Mutating a minibinder against a Rhodospirillaceae GTP-binding protein

The target is a GTP-binding protein from a Rhodospirillaceae bacterium, possibly just one domain of it.

Target sequence: MGTHHDLAQDFPELKDDIHAMKMADAHFRRLAEEYEAVCKELHRAQDGAGVMDDAHAEELKKQRVTLKDDLFAMLRLHQAAQQKAAV

Starting binder sequence: SSKYKKIFKKAIKEIEELIKLYEKEEKGEEEKKKIIFKMARVLGRLYVAAKKLPPPHKKLKEEIIDFVNNKLGNITVESLKSFLKIVEEALKQ

This is the structural model for those sequences.
């Protein structure tokens, strides 16, 4: 399936929700940009394009997990709102 | 006291005001949708802030995380009000 460079690749069934949240919620958009930047930085280090010590890489991996969890929770909240609004 | 209490108090106040708007008068469907989506965004900020809480606030952290992770499917205005009371009481400690 591809790399985890962007949030839609991690949650493909939520692609439309991700788009809507990026348009509507500046906090979500900022966190999504941070997630993508962390993924890109880690990918560059894995390909040898960037130099990164082990401590920095480990910190970025922790940030990636935290950001992914945060973004997923916000998407689930958005889905719950959609279900309530469809009454 | 802590910076986190201010963040949570603001979020609770925002949700309480949105509940009042949602309940106050007959709103059009589009306006009710906007209010519901605004509540979801505030709960998202509350969730993210809760994950940063230090150990003395473990109960508050767990309550917020559990609500967002496990209780959205059964959410009503009443359950949301009950949740907000729990968070408010935890902040007074």
């Amino acid at each position: 399936m591809g790399t985890h460079h962007d949030l839609a690749q991690d949650f493909p069934e939520l692609k439309d929700d991700i788009h809507a949240m990026k348009m509507a919620d500046a906090h979500f958009r900022r966190l999504a940009e941070e997630y993508e930047a962390v993924c890109k930085e880690l990918h560059r280090a894995q390909d040898g394009a960037g130099v990164m010590d082990d401590a920095h890489a480990e910190e970025l991996k922790k940030q990636r997990v935290t950001l992914k969890d945060d973004l997923f929770a916000m998407l689930r909240l958005h889905q719950a709102a959609q279900q309530k609004a469809a009454v | 006291s802590s910076k986190y209490k201010k963040i949570f108090k603001k979020a609770i106040k925002e949700i309480e005001e949105l509940i009042k708007l949602y309940e106050k008068e007959e709103k059009g469907e589009e306006e009710k949708k906007k209010i519901i989506f605004k509540m979801a965004r505030v709960l998202g900020r509350l969730y993210v802030a809760a994950k940063k809480l230090p150990p003395p606030h473990k109960k508050l952290k767990e309550e917020i995380i559990d609500f967002v992770n496990n209780k959205l499917g059964n959410i009503t205005v009443e359950s949301l009000k009950s949740f907000l009371k729990i968070v408010e009481e935890a902040l007074k400690q």

Every structure and binding effect described here is computed, not measured.

The starting binder is our first template, the design to beat. On its second helix, A40 rests against target L77, R41 meets target D25, and G44 grazes target M74 and L77. What's the likely effect of A40K/R41Q/G44F?

Prediction: a large loss in binding. The candidate finds no reliable placement on the target. Lysine and phenylalanine may crowd a spot where tiny residues sat, though no single mutation can be blamed.

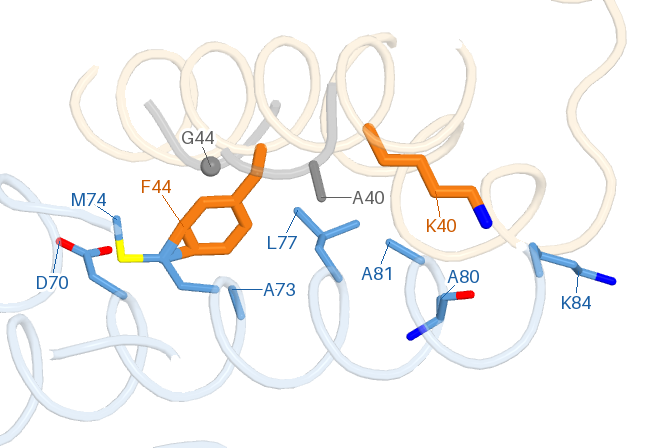
G44F and A40K near target M74, L77 and A81, with old side chains in gray, new ones in orange and target residues in blue. Each close-up shows one of several predicted models, with close polar atoms joined by dashes; the text follows the consensus of the predictions, so the two can differ.

Binder L43 touches target L77, binder Y47 touches target A73, and the binder's loop residue L72 lies against target L77 and A80. Is L43V/Y47I/L72M a poorer binder than the template?

Prediction: yes, much poorer. No dependable complex emerges. The replacements are all hydrophobic, which suggests that shape matters here as well as greasiness.

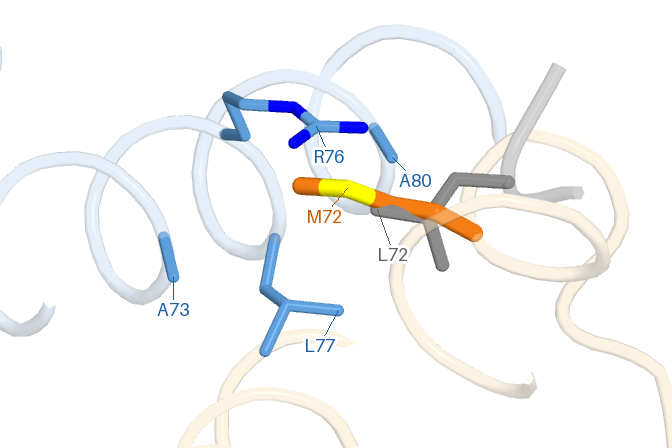
L72M beside target A73, R76, L77 and A80.

Binder V48 sits against target H27 and D70, near Y47 on target A73 and G44 at the edge of target M74 and L77. If I introduce G44A/Y47F/V48I, does binding go down?

Prediction: yes, it drops sharply. F47 keeps target A73, while A44 and I48 both press on target M74. I48 retains target D70 but leaves H27. The extra bulk may hold the helices apart, but the contacts don't clearly explain so large a loss.

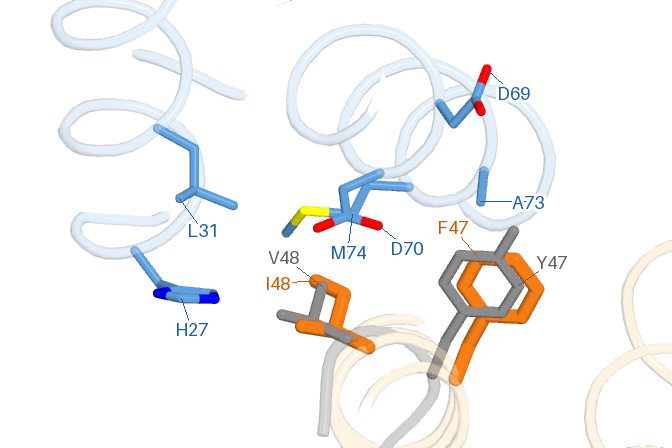
V48I and Y47F among target H27, D70, A73 and M74.

Binder F37 nestles among target H78, A81 and Q82. Is binding diminished in the F37W variant?

Prediction: yes, greatly diminished. The model cannot settle on a bound arrangement. Tryptophan is still aromatic, but its double ring is probably too big for the site.

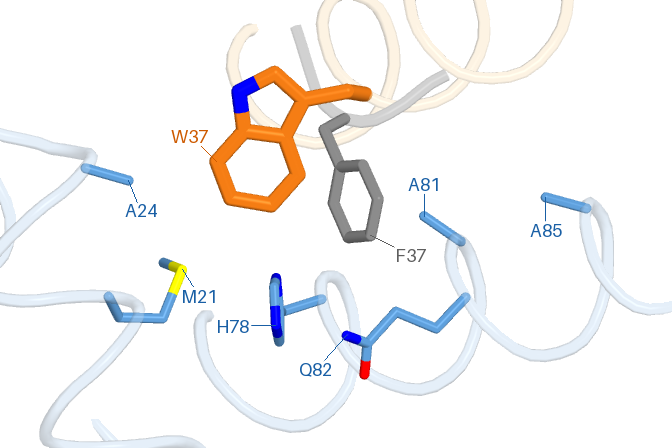
F37W near target H78, A81, Q82 and A85.

Binder L43 makes its nonpolar contact with target L77. Is L43F something I'd regret ordering, binding-wise?

Prediction: probably, since binding gets far worse. There is no trustworthy complex to inspect. A rigid ring may fit poorly where leucine's branched chain sat.

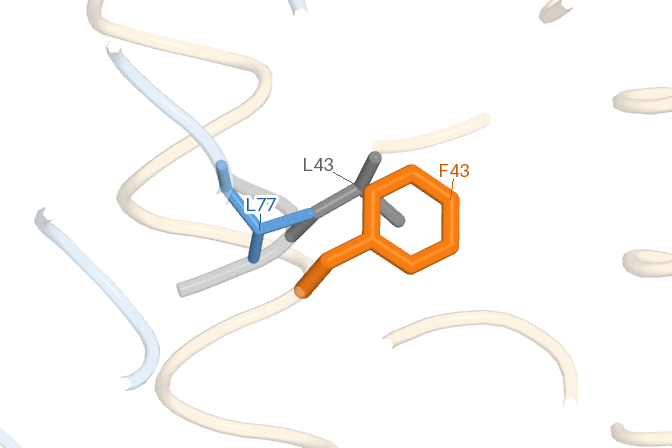
L43F next to target L77.

Binder I75, in a loop, has a backbone hydrogen bond with target K84. What's the likely effect of I75M?

Prediction: a steep loss in binding, with no convincing docked structure. Methionine has the same backbone groups, so that bond doesn't explain it. Isoleucine's branched side chain may help hold the loop in shape.

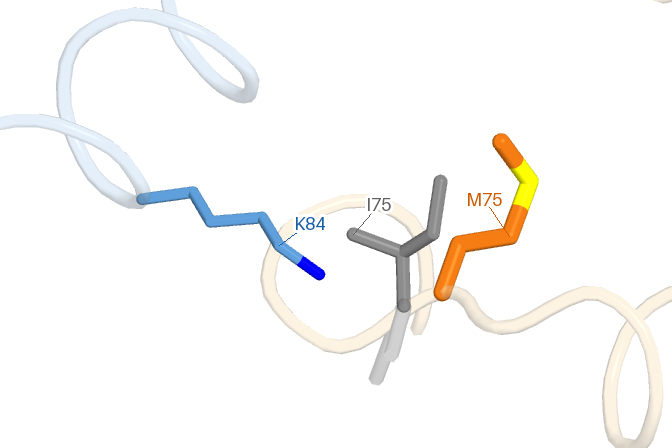
I75M next to target K84.

Binder V48 touches target H27 and the acidic D70. Is V48K a poorer binder than the template?

Prediction: yes, by a wide margin. The binder's position becomes uncertain. Lysine could in principle pair with target D70, but this spot may be too enclosed for a long, charged side chain.

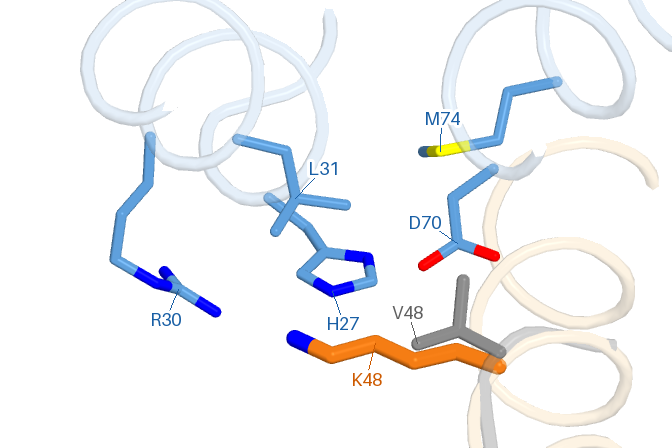
V48K laid onto the template's pose, with target H27, L31, D70 and M74.

Binder K52 has no lasting contact with the target, though its neighbor K51 forms a salt bridge with target D70. If I introduce K52R, does binding go down?

Prediction: no, it goes up. R52 forms its own salt bridge with target D70, while binder Y47 gains a hydrogen bond and K51 a salt bridge, both to target D69. Arginine's longer reach and broad charged tip probably engage this acidic patch where lysine could not. The K52R candidate becomes the template.

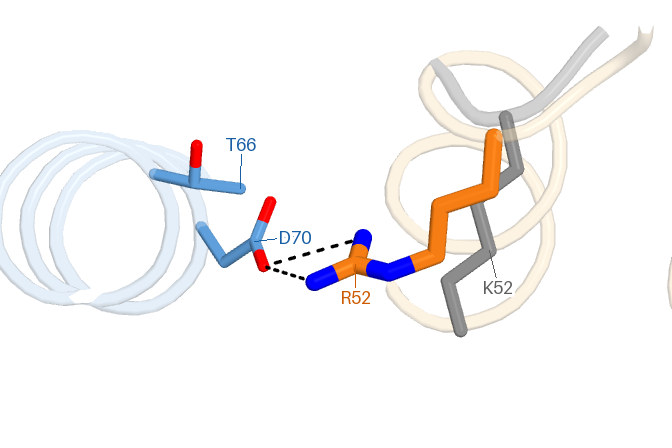
K52R near target T66 and D70.

In this template, binder F37 touches target H78, A81, Q82 and A85. Is binding diminished in the F37V variant?

Prediction: yes, severely. V37 reaches only target A81 and Q82. Elsewhere, binder R41, R45 and V48 pick up target M21, D25 and L31 respectively, but I36 loses target K84, L43 loses target L77, and Y47 loses target D69. Valine seems too small where tryptophan seemed too large.

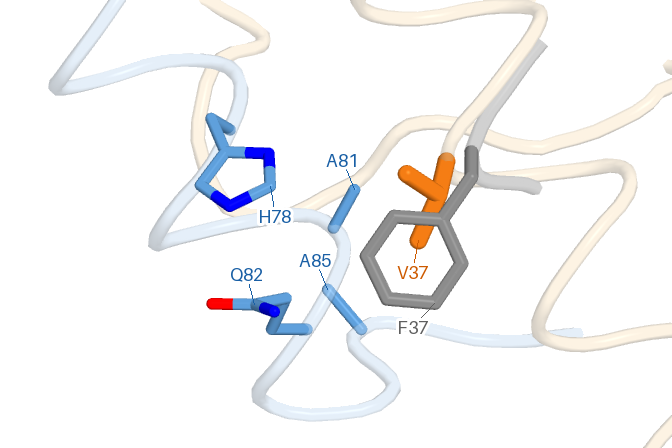
F37V beside target H78, A81, Q82 and A85.

Along the same binder helix, F37 covers the target patch from H78 to A85, R41 meets target D25, and R45 just brushes target H27. Is F37V/R41N/R45S something I'd regret ordering?

Prediction: probably, as binding is much weaker. N41 touches target M21 and hydrogen-bonds to target H78, S45 hydrogen-bonds to target H27, and binder V48 reaches target M74. However, V37 misses target A85, and binder I36, L43 and Y47 lose the same contacts as with F37V alone. The new hydrogen bonds apparently cannot make up for the missing ring.

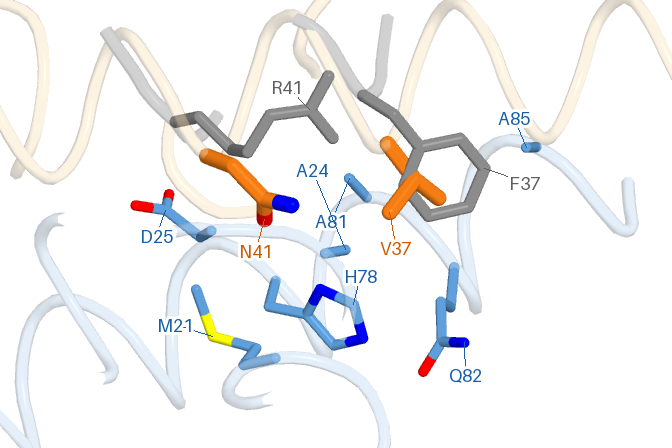
F37V and R41N among target M21, D25, H78, A81 and Q82.

Binder I36 leans on target A81 and K84, A40 on target L77, and L72 on target R76, L77 and A80. What's the likely effect of I36V/A40I/L72P?

Prediction: a major loss in binding. I40 spans target L77 and A81, but V36 only skims target A81 and P72 only skims target A80. Binder Y47 loses its hydrogen bond to target D69, and V68 its backbone bond to target R76. Shorter side chains at 36 and 72 plausibly give up more than the larger one at 40 adds.

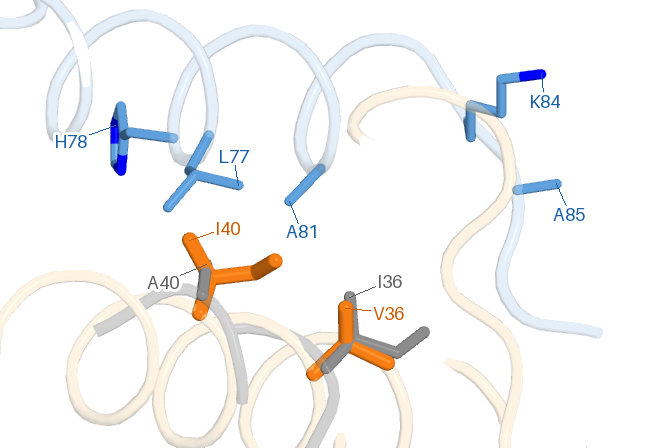
A40I and I36V near target L77, A81 and K84.

Binder R41 lies against D25, in a target loop. Is R41N alone a poorer binder than the template?

Prediction: yes, far poorer. N41 still touches target D25, but the hydrogen bonds from binder Y47 to target D69 and from V68 to target R76 disappear. Arginine's length and positive charge may help seat the binder beside the acidic D25.

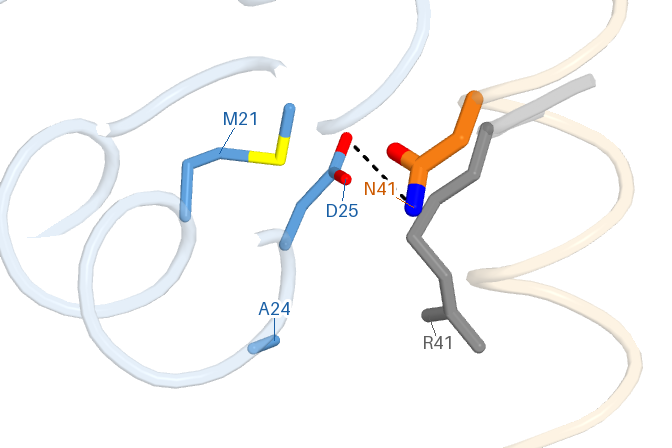
R41N near target M21, A24 and D25.

Binder R45 grazes target H27 and R52 pairs with target D70. V68, on the binder's third helix, touches target L77 and has a backbone hydrogen bond with target R76. If I introduce R45I/R52H/V68I, does binding go down?

Prediction: yes, it falls a long way, and no credible complex forms in the model. Histidine is short and mostly uncharged, so it would likely forfeit the salt bridge, though the other mutations may contribute.

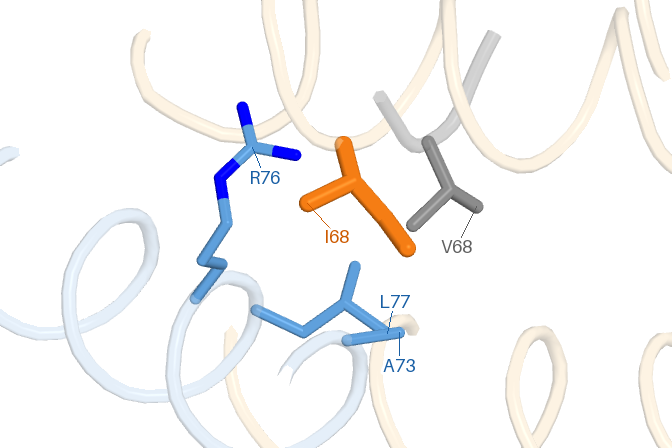
V68I laid onto the template's pose, with target A73, R76 and L77.

Binder K33 rests on target A85, L43 contacts target L77, and G44 lies close to target M74 and L77. Is binding diminished in the K33R/L43I/G44E variant?

Prediction: yes, heavily. The model offers no firm binding position. Glutamate at 44 would push a charge toward nonpolar target side chains, a plausible cause that this combination cannot isolate.

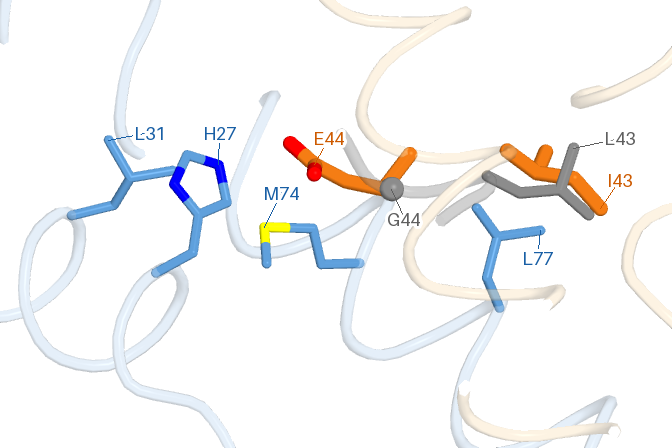
G44E and L43I near target H27, L31, M74 and L77.

Binder F37 sits among target H78, A81, Q82 and A85, with A40 on target L77 and R41 on target D25. Is F37E/A40G/R41F something I'd regret ordering?

Prediction: probably, because binding gets much worse. The candidate cannot be placed with any certainty. It swaps a well-packed ring for a charge, removes the positive charge near target D25, and adds a glycine that may loosen the helix. Any of these could hurt.

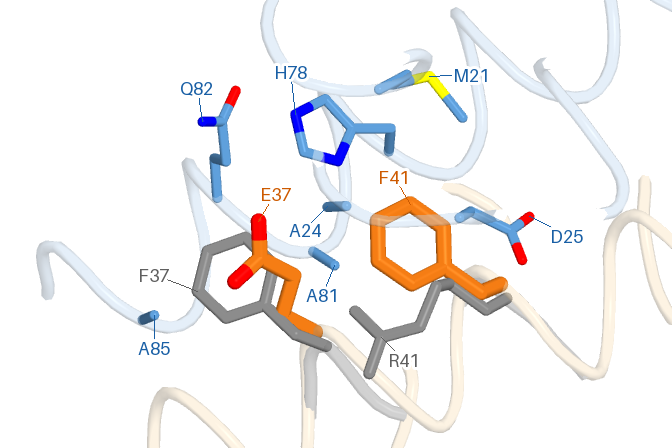
F37E and R41F among target M21, D25, H78, A81 and Q82.

Binder L43 still sits against target L77 in the template. What's the likely effect of L43Y?

Prediction: a large loss in binding. Y43 keeps target L77, but binder Y47 and K51 both let go of target D69, and V48 leaves target H27. As with phenylalanine, the ring may disturb how the binder's helix sits.

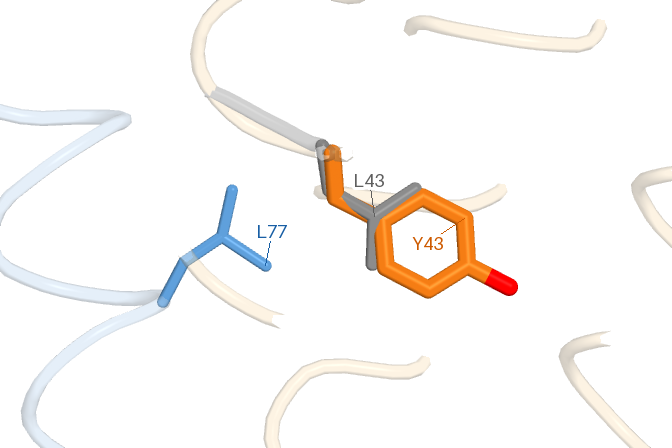
L43Y next to target L77.

Binder R45 makes only glancing contact with target H27, while K58 and I64, on the third helix, have no consistent target partner. Is R45S/K58L/I64L a poorer binder than the template?

Prediction: no, it is a better binder. S45 hydrogen-bonds to target H27, L64 brushes target L77, and L58 stays clear of the target. Binder R41 gains target M21 and A24, and V48 gains target M74, although A40 and L43 leave target L77 and Y47 loses its bond to target D69. Serine may let the helix settle closer to H27. The credit stays with the group, since R45S was never tried alone and also appeared in a losing candidate. All three mutations join the template.

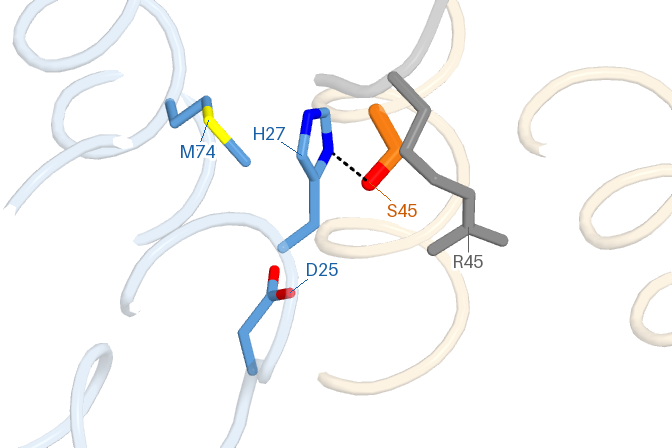
R45S near target D25, H27 and M74.

The best design overall is therefore R45S/K52R/K58L/I64L, with a confidently modelled interface and far better predicted binding than the start.

Final binder sequence: SSKYKKIFKKAIKEIEELIKLYEKEEKGEEEKKKIIFKMARVLGSLYVAAKRLPPPHLKLKEELIDFVNNKLGNITVESLKSFLKIVEEALKQ

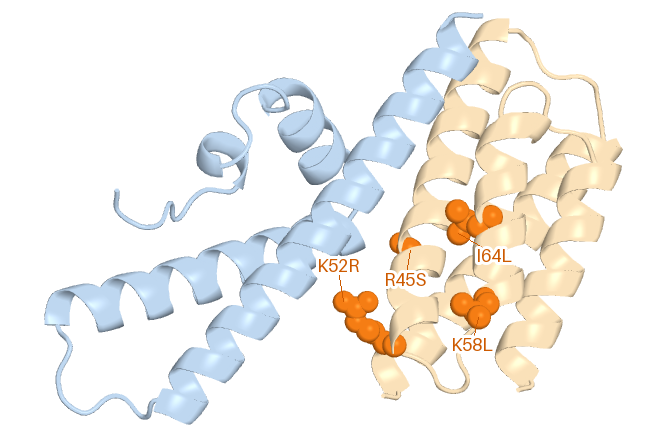
The whole final complex, with the target in pale blue, the binder in pale orange and the side chains that differ from the start as orange spheres.

For this target, the predictions favor a binder helix with closely fitted nonpolar residues and well-placed positive charges. At one end, they favor phenylalanine at 37 against target H78, A81, Q82 and A85, with I36 beside it. In the middle, they favor arginine at 41 along target M21, A24 and D25, and a compact valine at 48 against target H27, D70 and M74. At the other end, binder K51 and R52 pair with target D70, and arginine at 52 is the only gain traced to a single mutation. Serine at 45, bonded to target H27, is favored in the company of L58 and L64. Binder V68 and L72 add nonpolar contact along the target stretch from L77 to K84.

The predictions argue against a larger or smaller residue at binder position 37, aromatic rings at 43, asparagine at 41, lysine at 48 and methionine at 75. Keeping 40 and 44 small also looks prudent, though those positions were only ever changed alongside others.